Redesigning an antibody against an mRNA interferase

The target is an mRNA interferase from an unclassified Lachnospiraceae bacterium: MIETGGIYHISQNELPTGHEIWSNRPGIVISSNESLQTEGTVKIVYVSSKDRNRPNSVRISDKSFFHKNRGKKYREHIALCSQIHTVDKCRLESFYGKVSGKELKEIESAVKQTLF

The starting antibody Fv, with each chain numbered sequentially, is: VH: QVQLQQPGAELVRPGASVKLSCKASGYDPQGLVSNWFKQRPDQGLEWIGRINIHFDDTHYNQKFKDKAILTVDRSSSTAYMQLSSLTSEDSAVYYCTRRIYFDEDDYFEEYWGQGTSVTVSS VL: DVVMTQTPLSLPVSLGDQASISCRSSQTLLYGNGNKNLHWYLQKPGQSPKLLIYKVSNLASGVPDRFSGSGSGTDFTLKISRVEAEDLGVYFCSQYLGYSITFGGGTKLEIK

Folding the sequences together gives this model.
Amino acid sequence: MIETGGIYHISQNELPTGHEIWSNRPGIVISSNESLQTEGTVKIVYVSSKDRNRPNSVRISDKSFFHKNRGKKYREHIALCSQIHTVDKCRLESFYGKVSGKELKEIESAVKQTLF
Amino acid sequence: QVQLQQPGAELVRPGASVKLSCKASGYDPQGLVSNWFKQRPDQGLEWIGRINIHFDDTHYNQKFKDKAILTVDRSSSTAYMQLSSLTSEDSAVYYCTRRIYFDEDDYFEEYWGQGTSVTVSS
Amino acid sequence: DVVMTQTPLSLPVSLGDQASISCRSSQTLLYGNGNKNLHWYLQKPGQSPKLLIYKVSNLASGVPDRFSGSGSGTDFTLKISRVEAEDLGVYFCSQYLGYSITFGGGTKLEIK
């Protein structure tokens, strides 16, 4: 089941149809569990290994990922909470793990700071 | 290590239905999508459709939308494909797959069942 | 629908030869930050297909470096620098666009 705080591979599943630049990378589900039961889309924030020092970024522990990188043990995982995305559920193609309760609270706080 | 178990063969009569199974073993919580393919002798691979095992969300090749129904039983880690109104054109080997993406570079590993040979004969 | 066209359909070789297989898509596979959805498979007799090359040029786990892939947009090539007996079988290119998957018609690599 998809759940709030779950970390998933977000796949690119359509050809670009115009002006958007599409990227495959991990996403953290920030939709409420109630919304996940009723909607065909989910709200996410992407995880990046590069965008240090961006406002409203949250560092995610390696322990939150069930699956280690192939041979890379010390990769940074930065939740880009200033960039909220809505994606179709069909784009969630692999499950990587779940953020901790502490990390989820930090993400919630960072997301709220980007909204008003 | 994920392994996908399919029955080796099914012999069925024209007009009948068959339900093909694809059981994942070696616990894999990560791969959410099962794809299904048809291969007839001397022909290439045709994609039938996919199912997301967490939502029962399905997408079909238009060619197969009236032929195949994909379902999942999460309690047994088994994906199913039911083929209906069988004819000789449905005689083929049917594969199920599971793809597991890793967190960057879109690197993935892909697991294939050994295939089920369906023979439709009088 | 994306159509994948492979040439040749049959490629007879002697062991140790170089081999080259072409795959062409009916529409560009180049988008975002590159070609992401063109893959190559090998199906040996009596076996299921196995992933050989993913995302145009990346070798799958355990694939020897005599295999290479190249191309962009609509034209893609698989090369084998020195064919070995274990390389014989049918090669397929595929594309994965959204949730839809299309394969080329296959190229049978066989001893002449």

Every structure and binding effect here is a computed prediction, not a measurement.

Is H:D103S worth making? (H: and L: mark the antibody's heavy and light chains; unprefixed residues are the target's.) H:D103, in CDR-H3, rests against Y96. Result: not for binding, as no change is expected. Serine only grazes H9, N69, R75 and Y96, so the aspartate seems to contribute little. The starting antibody remains the template, the best design so far.

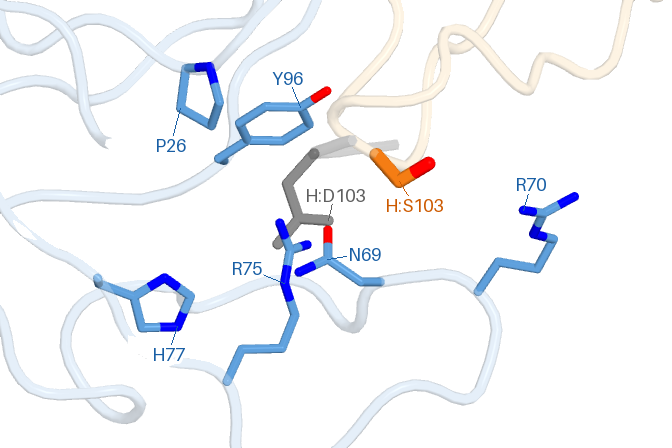
H:D103S near P26, N69, R75 and Y96, with the old side chain gray, the new one orange and target residues blue. The close-ups each come from a single predicted structure, whose polar contacts are dashed; the text goes by what most predictions agree on, which may be fewer bonds.

Is H:L32Y a gain, a loss or neutral? This CDR-H1 leucine nestles against Y8, E93 and S94, and its backbone hydrogen-bonds to that of E93. Result: a large predicted loss. The design has no reliable pose to inspect, but a bulky ring plausibly cannot fit where the two backbones come so close.

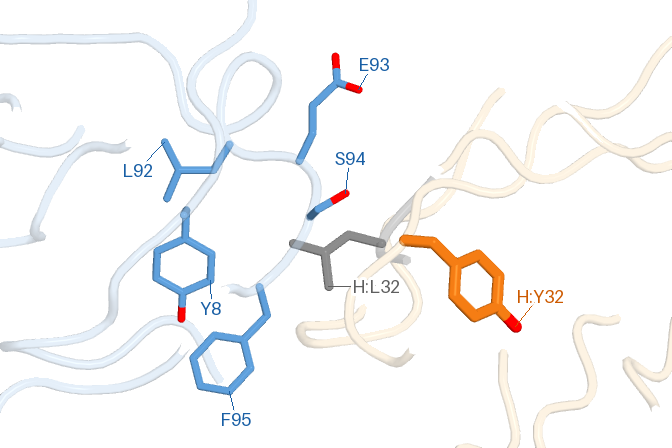
H:L32Y beside Y8, E93 and S94.

How does H:R99Y + H:E104N + H:Y107F affect recognition? In CDR-H3, H:R99 skims E93 and S94, H:E104 hydrogen-bonds to S49 and forms a salt bridge with R75, and H:Y107 leans on R70. Result: predicted recognition suffers badly. No convincing complex emerges, so contacts cannot tell us which change is responsible.

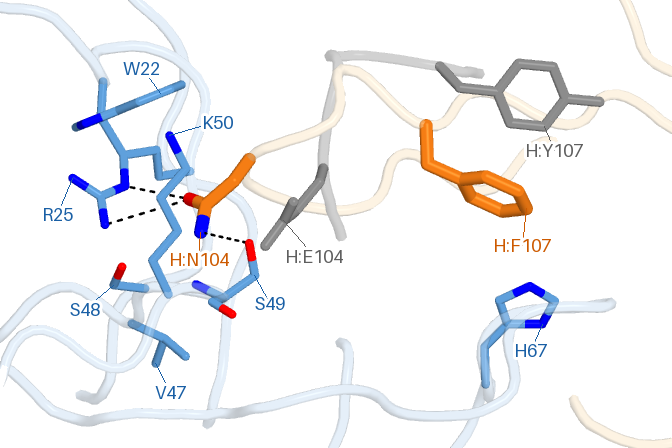
H:E104N and H:Y107F, with W22, S49, K50 and H67.

What does H:F55V + H:R99K + H:Y107L do to affinity? H:F55, in CDR-H2, lies against I2 and K89, while H:R99 brushes E93 and S94 and H:Y107 meets R70. Result: predicted affinity decreases. Valine and lysine keep their predecessors' partners, but leucine loses R70. Elsewhere, L:Y99 reaches N13 and L:Y96 loses its hydrogen bond to E93. The smaller side chains may support the interface less well, though none is tested alone.

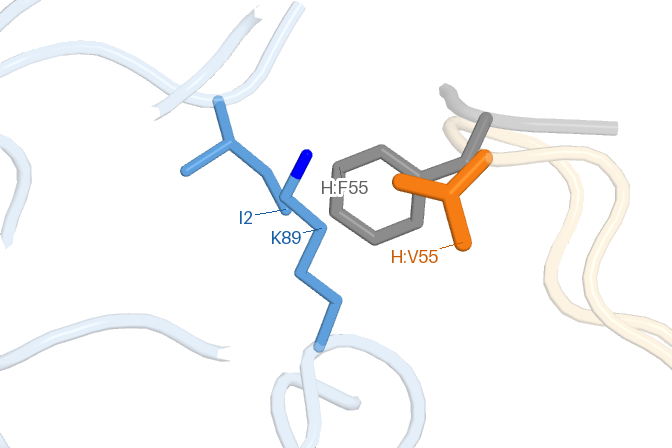
H:F55V beside I2 and K89.

Would L:L97I be a gain or a loss? The CDR-L3 leucine sits against E14. Result: neither is predicted, and the template stays. Isoleucine makes no lasting contact, while H:Q30 picks up F66. A hydrophobic group touching a charged glutamate probably offers little to lose.

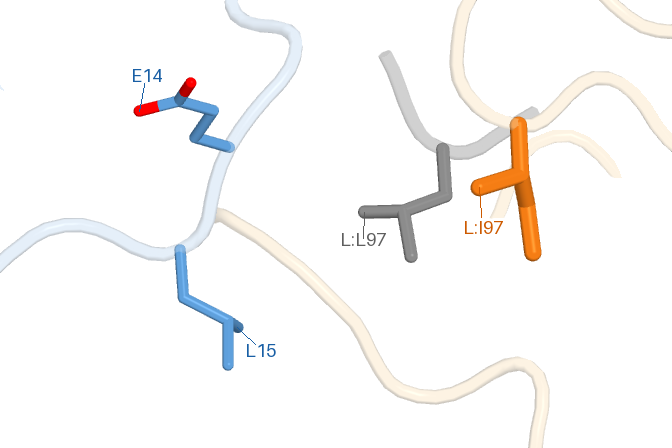
L:L97I near E14 and L15.

What about L:T28V, at a CDR-L1 position with no steady hold on the target: is it worth it? Result: not for binding, which is predicted to stay about level. Valine is similarly out of reach, so trading a hydroxyl for a methyl group likely goes unnoticed.

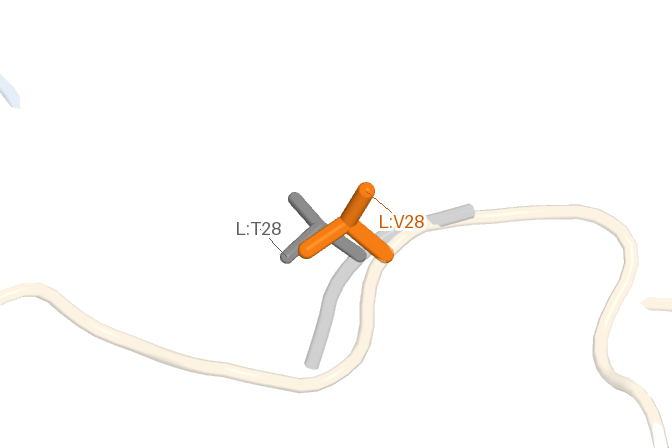
L:T28V, with no target residue close enough to draw.

Should H:P29I + H:F55Y be labelled gain, loss or neutral? H:P29, in CDR-H1, just reaches F95, and H:F55 covers I2 and K89. Result: a predicted loss. Isoleucine grazes H67, while tyrosine moves to M1 and Y8 and hydrogen-bonds to the E93 backbone. L:G98 gains a backbone bond with Q12, but H:N52 loses its bond to the L92 backbone. The new polar contacts may come at the expense of a better fit, and losing proline's rigidity could also matter.

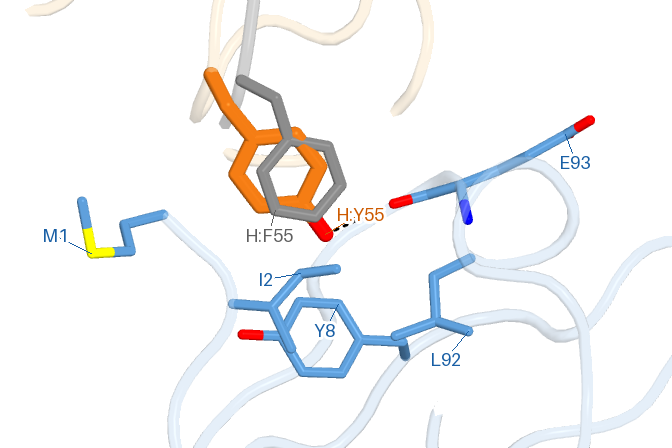
H:F55Y near M1, I2, Y8 and E93, with the old binder overlaid on the new pose.

What happens to recognition with L:Y96R? This CDR-L3 tyrosine hydrogen-bonds to E93. Result: recognition is predicted to improve, and the design becomes the template. Arginine forms a salt bridge with E93, which already pairs with H:R50. A positive charge probably complements this carboxylate better than a neutral hydroxyl does.

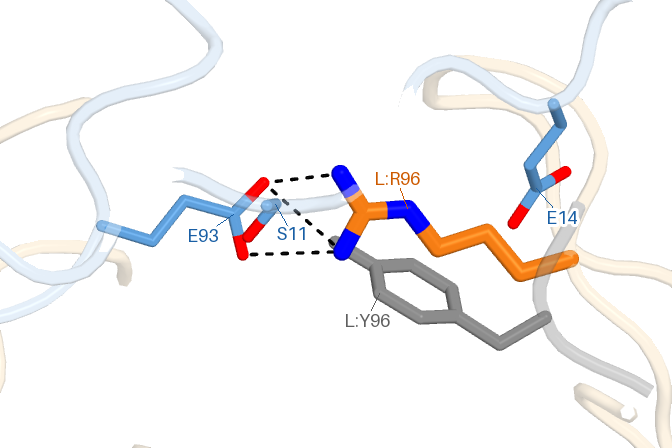
L:Y96R with S11, E14 and E93.

How does affinity respond to H:G31L + L:Y31F? The CDR-H1 glycine lightly touches E93 and S94, and the CDR-L1 tyrosine rests on L15. Result: modelled affinity falls, so neither change is kept. Phenylalanine holds L15 and adds E14, but leucine finds no stable partner, and neighbouring H:Q30 loses its backbone bond with F95. Glycine may allow a loop shape that leucine disfavors, although the pair cannot be separated.

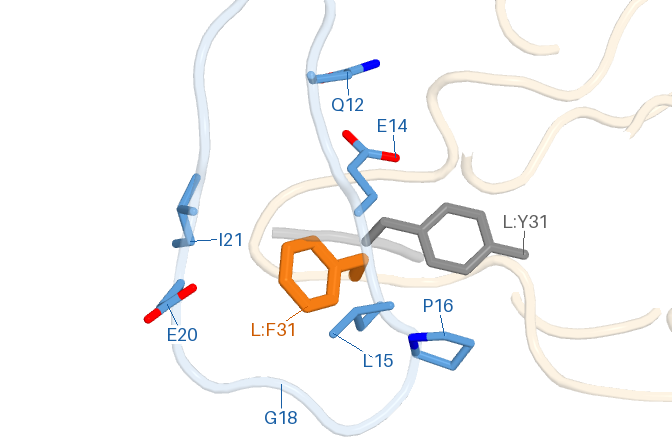
L:Y31F near E14, L15 and P16.

Would H:Q30R + H:L32P + H:D106G gain or lose binding? H:Q30 touches F66 and H67 and pairs backbones with F95. H:L32 contacts Y8, E93 and S94 and pairs backbones with E93. H:D106, in CDR-H3, hydrogen-bonds to N24. Result: a loss is predicted. The pose shifts and both backbone pairings disappear. Arginine keeps H67 and bonds to S94 through its backbone, proline retains only E93, and glycine lets go of N24. Proline has no backbone NH to donate, making it a plausible contributor.

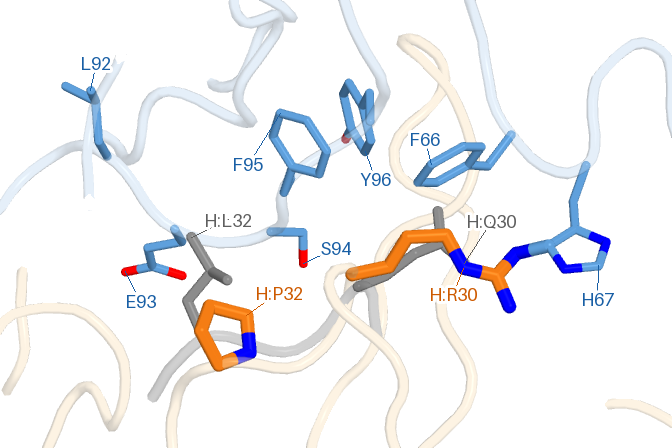
H:Q30R and H:L32P near H67, E93, S94 and F95.

Is the charge reversal H:E104R worthwhile? In the current template, this glutamate only skirts R70 and G71. Result: no real change in binding is expected, and it is not adopted. Arginine settles against P26 and Y74 and hydrogen-bonds to H77. These contacts bring no evident benefit, perhaps because pinning down a long, flexible side chain has its own cost.

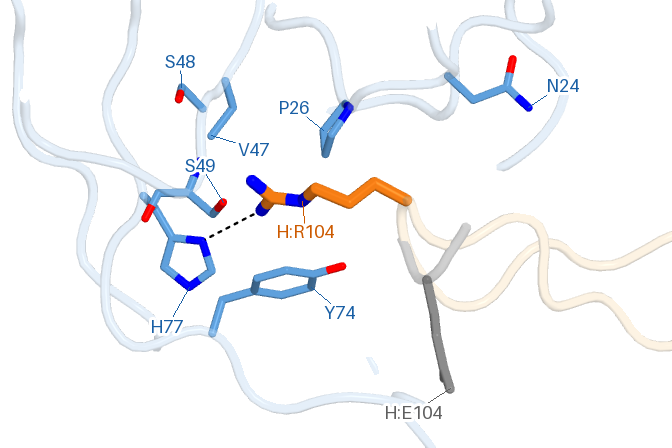
H:E104R near P26, Y74 and H77, with the old binder overlaid on the new pose.

Does H:Y107R + L:Y99W count as gain, loss or neutral? H:Y107 lies on R70, and L:Y99, in CDR-L3, on C90. Result: neutral in the prediction, leaving the template unchanged. Arginine loses R70, tryptophan spreads over N13, C90 and R91, and H:E104 regains its salt bridge with R75. The gains and the loss may cancel.

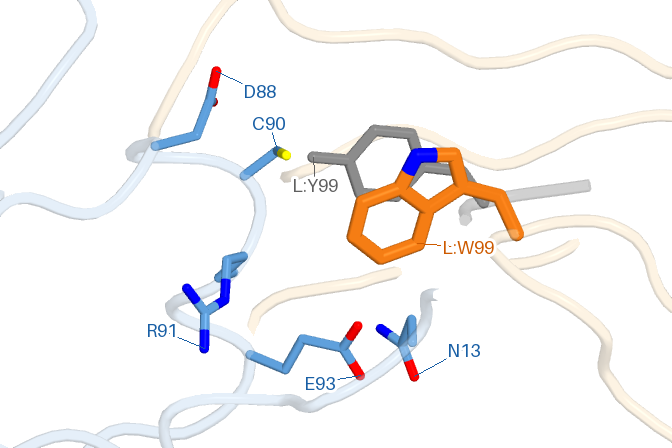
L:Y99W beside N13, C90 and R91.

Does H:P29E + H:D103Y alter recognition? The proline is at the fringe of F95, and the aspartate now sits against P26 and Y96. Result: predicted recognition improves, and both changes enter the template. Glutamate still only brushes F95, whereas tyrosine lies against P26, F65, N69 and H77 and hydrogen-bonds to H77. H:F102 gains a backbone bond to Y96, while H:D106 loses its bond to N24. A ring filling space that aspartate and serine cannot is the likelier explanation, but it is not isolated.

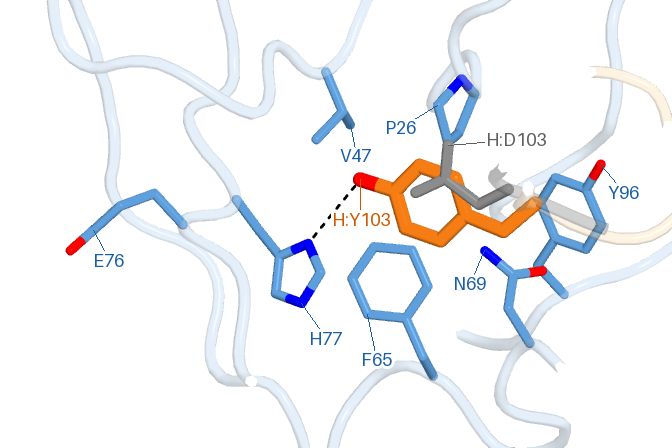
H:D103Y among P26, F65, N69 and H77.

What is the effect of H:I100E + H:D106R + L:N33H on affinity? All three residues make glancing contacts: H:I100 in CDR-H3 with S94, H:D106 with N24, and L:N33 in CDR-L1 with Q12 and W22. Result: computed affinity decreases, and the changes are dropped. Glutamate forms a salt bridge with K68, arginine stays marginal at N24, and histidine loses touch. H:Q30 trades H67 for F66, H:Y103 trades N69 for Y96, and H:F102 reaches K68. This reshuffling does not clearly explain the decline.

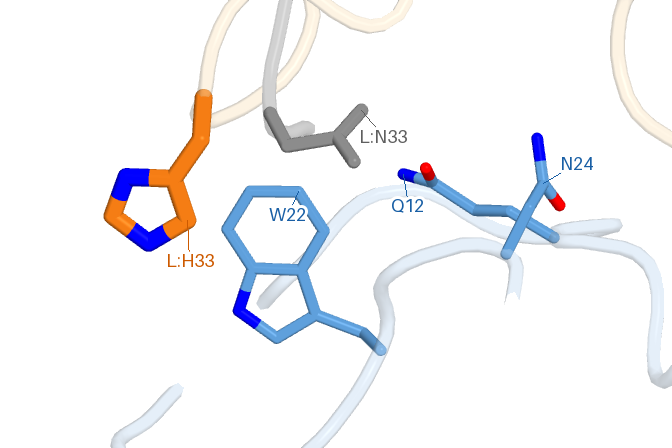
L:N33H near Q12, W22 and N24.

Would H:N52H + L:Y31L + L:L97I be a gain or a loss? H:N52, in CDR-H2, hydrogen-bonds to the L92 backbone, L:Y31 rests on L15, and L:L97 now has no steady partner. Result: a predicted gain, and all three join the template. Histidine keeps the L92 bond and adds packing against C90, leucine keeps L15, and isoleucine grazes N13. H:L32 also reaches I2, H:D106 bonds to N24 again and L:R96 bonds to S11, though H:Y103 loses N69. Histidine's mix of bonding and packing may help. L:L97I was neutral in an earlier template, but credit here remains shared.

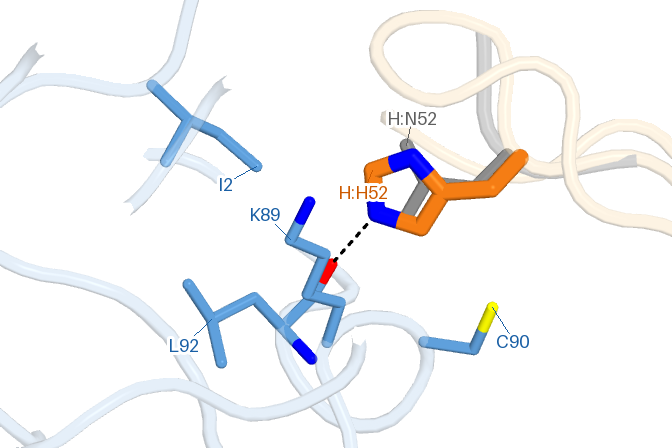
H:N52H beside K89, C90 and L92.

Is H:D57S + L:Y99R worth making? H:D57, in CDR-H2, presses on C90. L:Y99 now covers N13, C90 and R91 and hydrogen-bonds to D88 and the R91 backbone. Result: probably not, since binding is predicted to fall. Serine hardly reaches C90, and arginine keeps only N13, adding a backbone bond there. L:L31 gains W22, but the H:L32 contact with I2 and the L:R96 bond to S11 vanish. Uncovering C90 and giving up tyrosine's hydrogen bonds probably account for the loss.

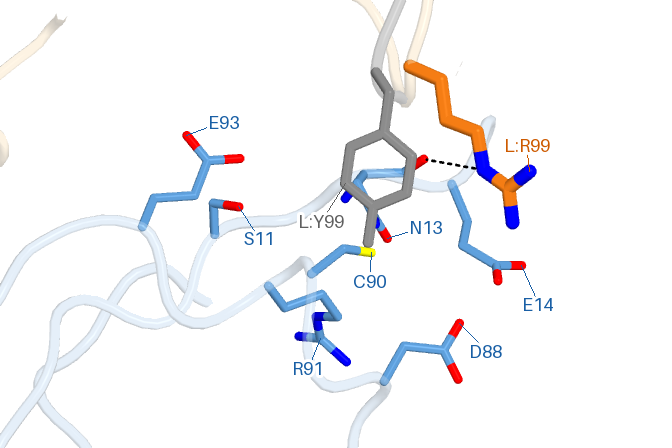
L:Y99R near N13, D88, C90 and R91.

The best design carries H:P29E + H:N52H + H:D103Y + L:Y31L + L:Y96R + L:L97I. It has a confidently modelled interface and is predicted to bind far better than the start: VH: QVQLQQPGAELVRPGASVKLSCKASGYDEQGLVSNWFKQRPDQGLEWIGRIHIHFDDTHYNQKFKDKAILTVDRSSSTAYMQLSSLTSEDSAVYYCTRRIYFYEDDYFEEYWGQGTSVTVSS VL: DVVMTQTPLSLPVSLGDQASISCRSSQTLLLGNGNKNLHWYLQKPGQSPKLLIYKVSNLASGVPDRFSGSGSGTDFTLKISRVEAEDLGVYFCSQRIGYSITFGGGTKLEIK

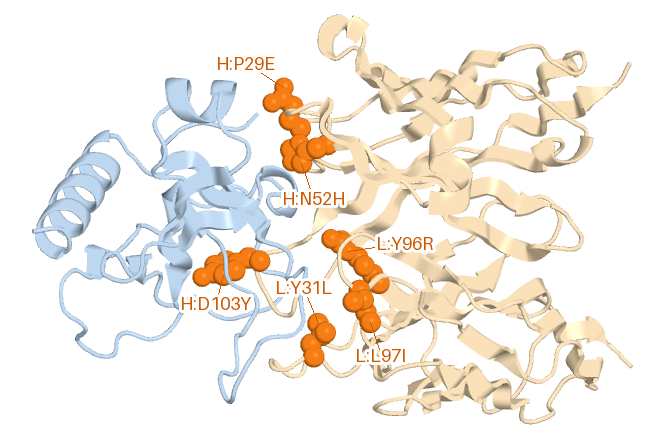
The final complex, with the target pale blue, the binder pale orange and changed side chains as orange spheres.

The predictions favor a binder centred on the target's stretch from C90 to Y96. E93 wants positive partners, H:R50 and L:R96, the latter being the only improvement traced to a single change. Backbone hydrogen bonds from H:Q30, H:L32, H:Y101 and H:F102 hold E93 through Y96. Around C90, the favored side chains pack while keeping polar groups available: histidine at H:52, aspartate at H:57 and tyrosine at L:99, where tryptophan also appears tolerated.

Further out, the models favor tyrosine at H:103 against P26, F65 and H77, phenylalanine at H:55 against I2 and K89, and a hydrophobic side chain at L:31 against L15, although the evidence comes from combined changes. H:104, L:28 and L:97 accept the single changes tried without predicted benefit.

The clearest thing to avoid is a bulky ring in place of leucine at H:32. Designs that disrupt the CDR-H1 backbone bonds, replace H:F55 or H:R99, or strip contacts from C90 also fare worse in the predictions, though always with other changes alongside.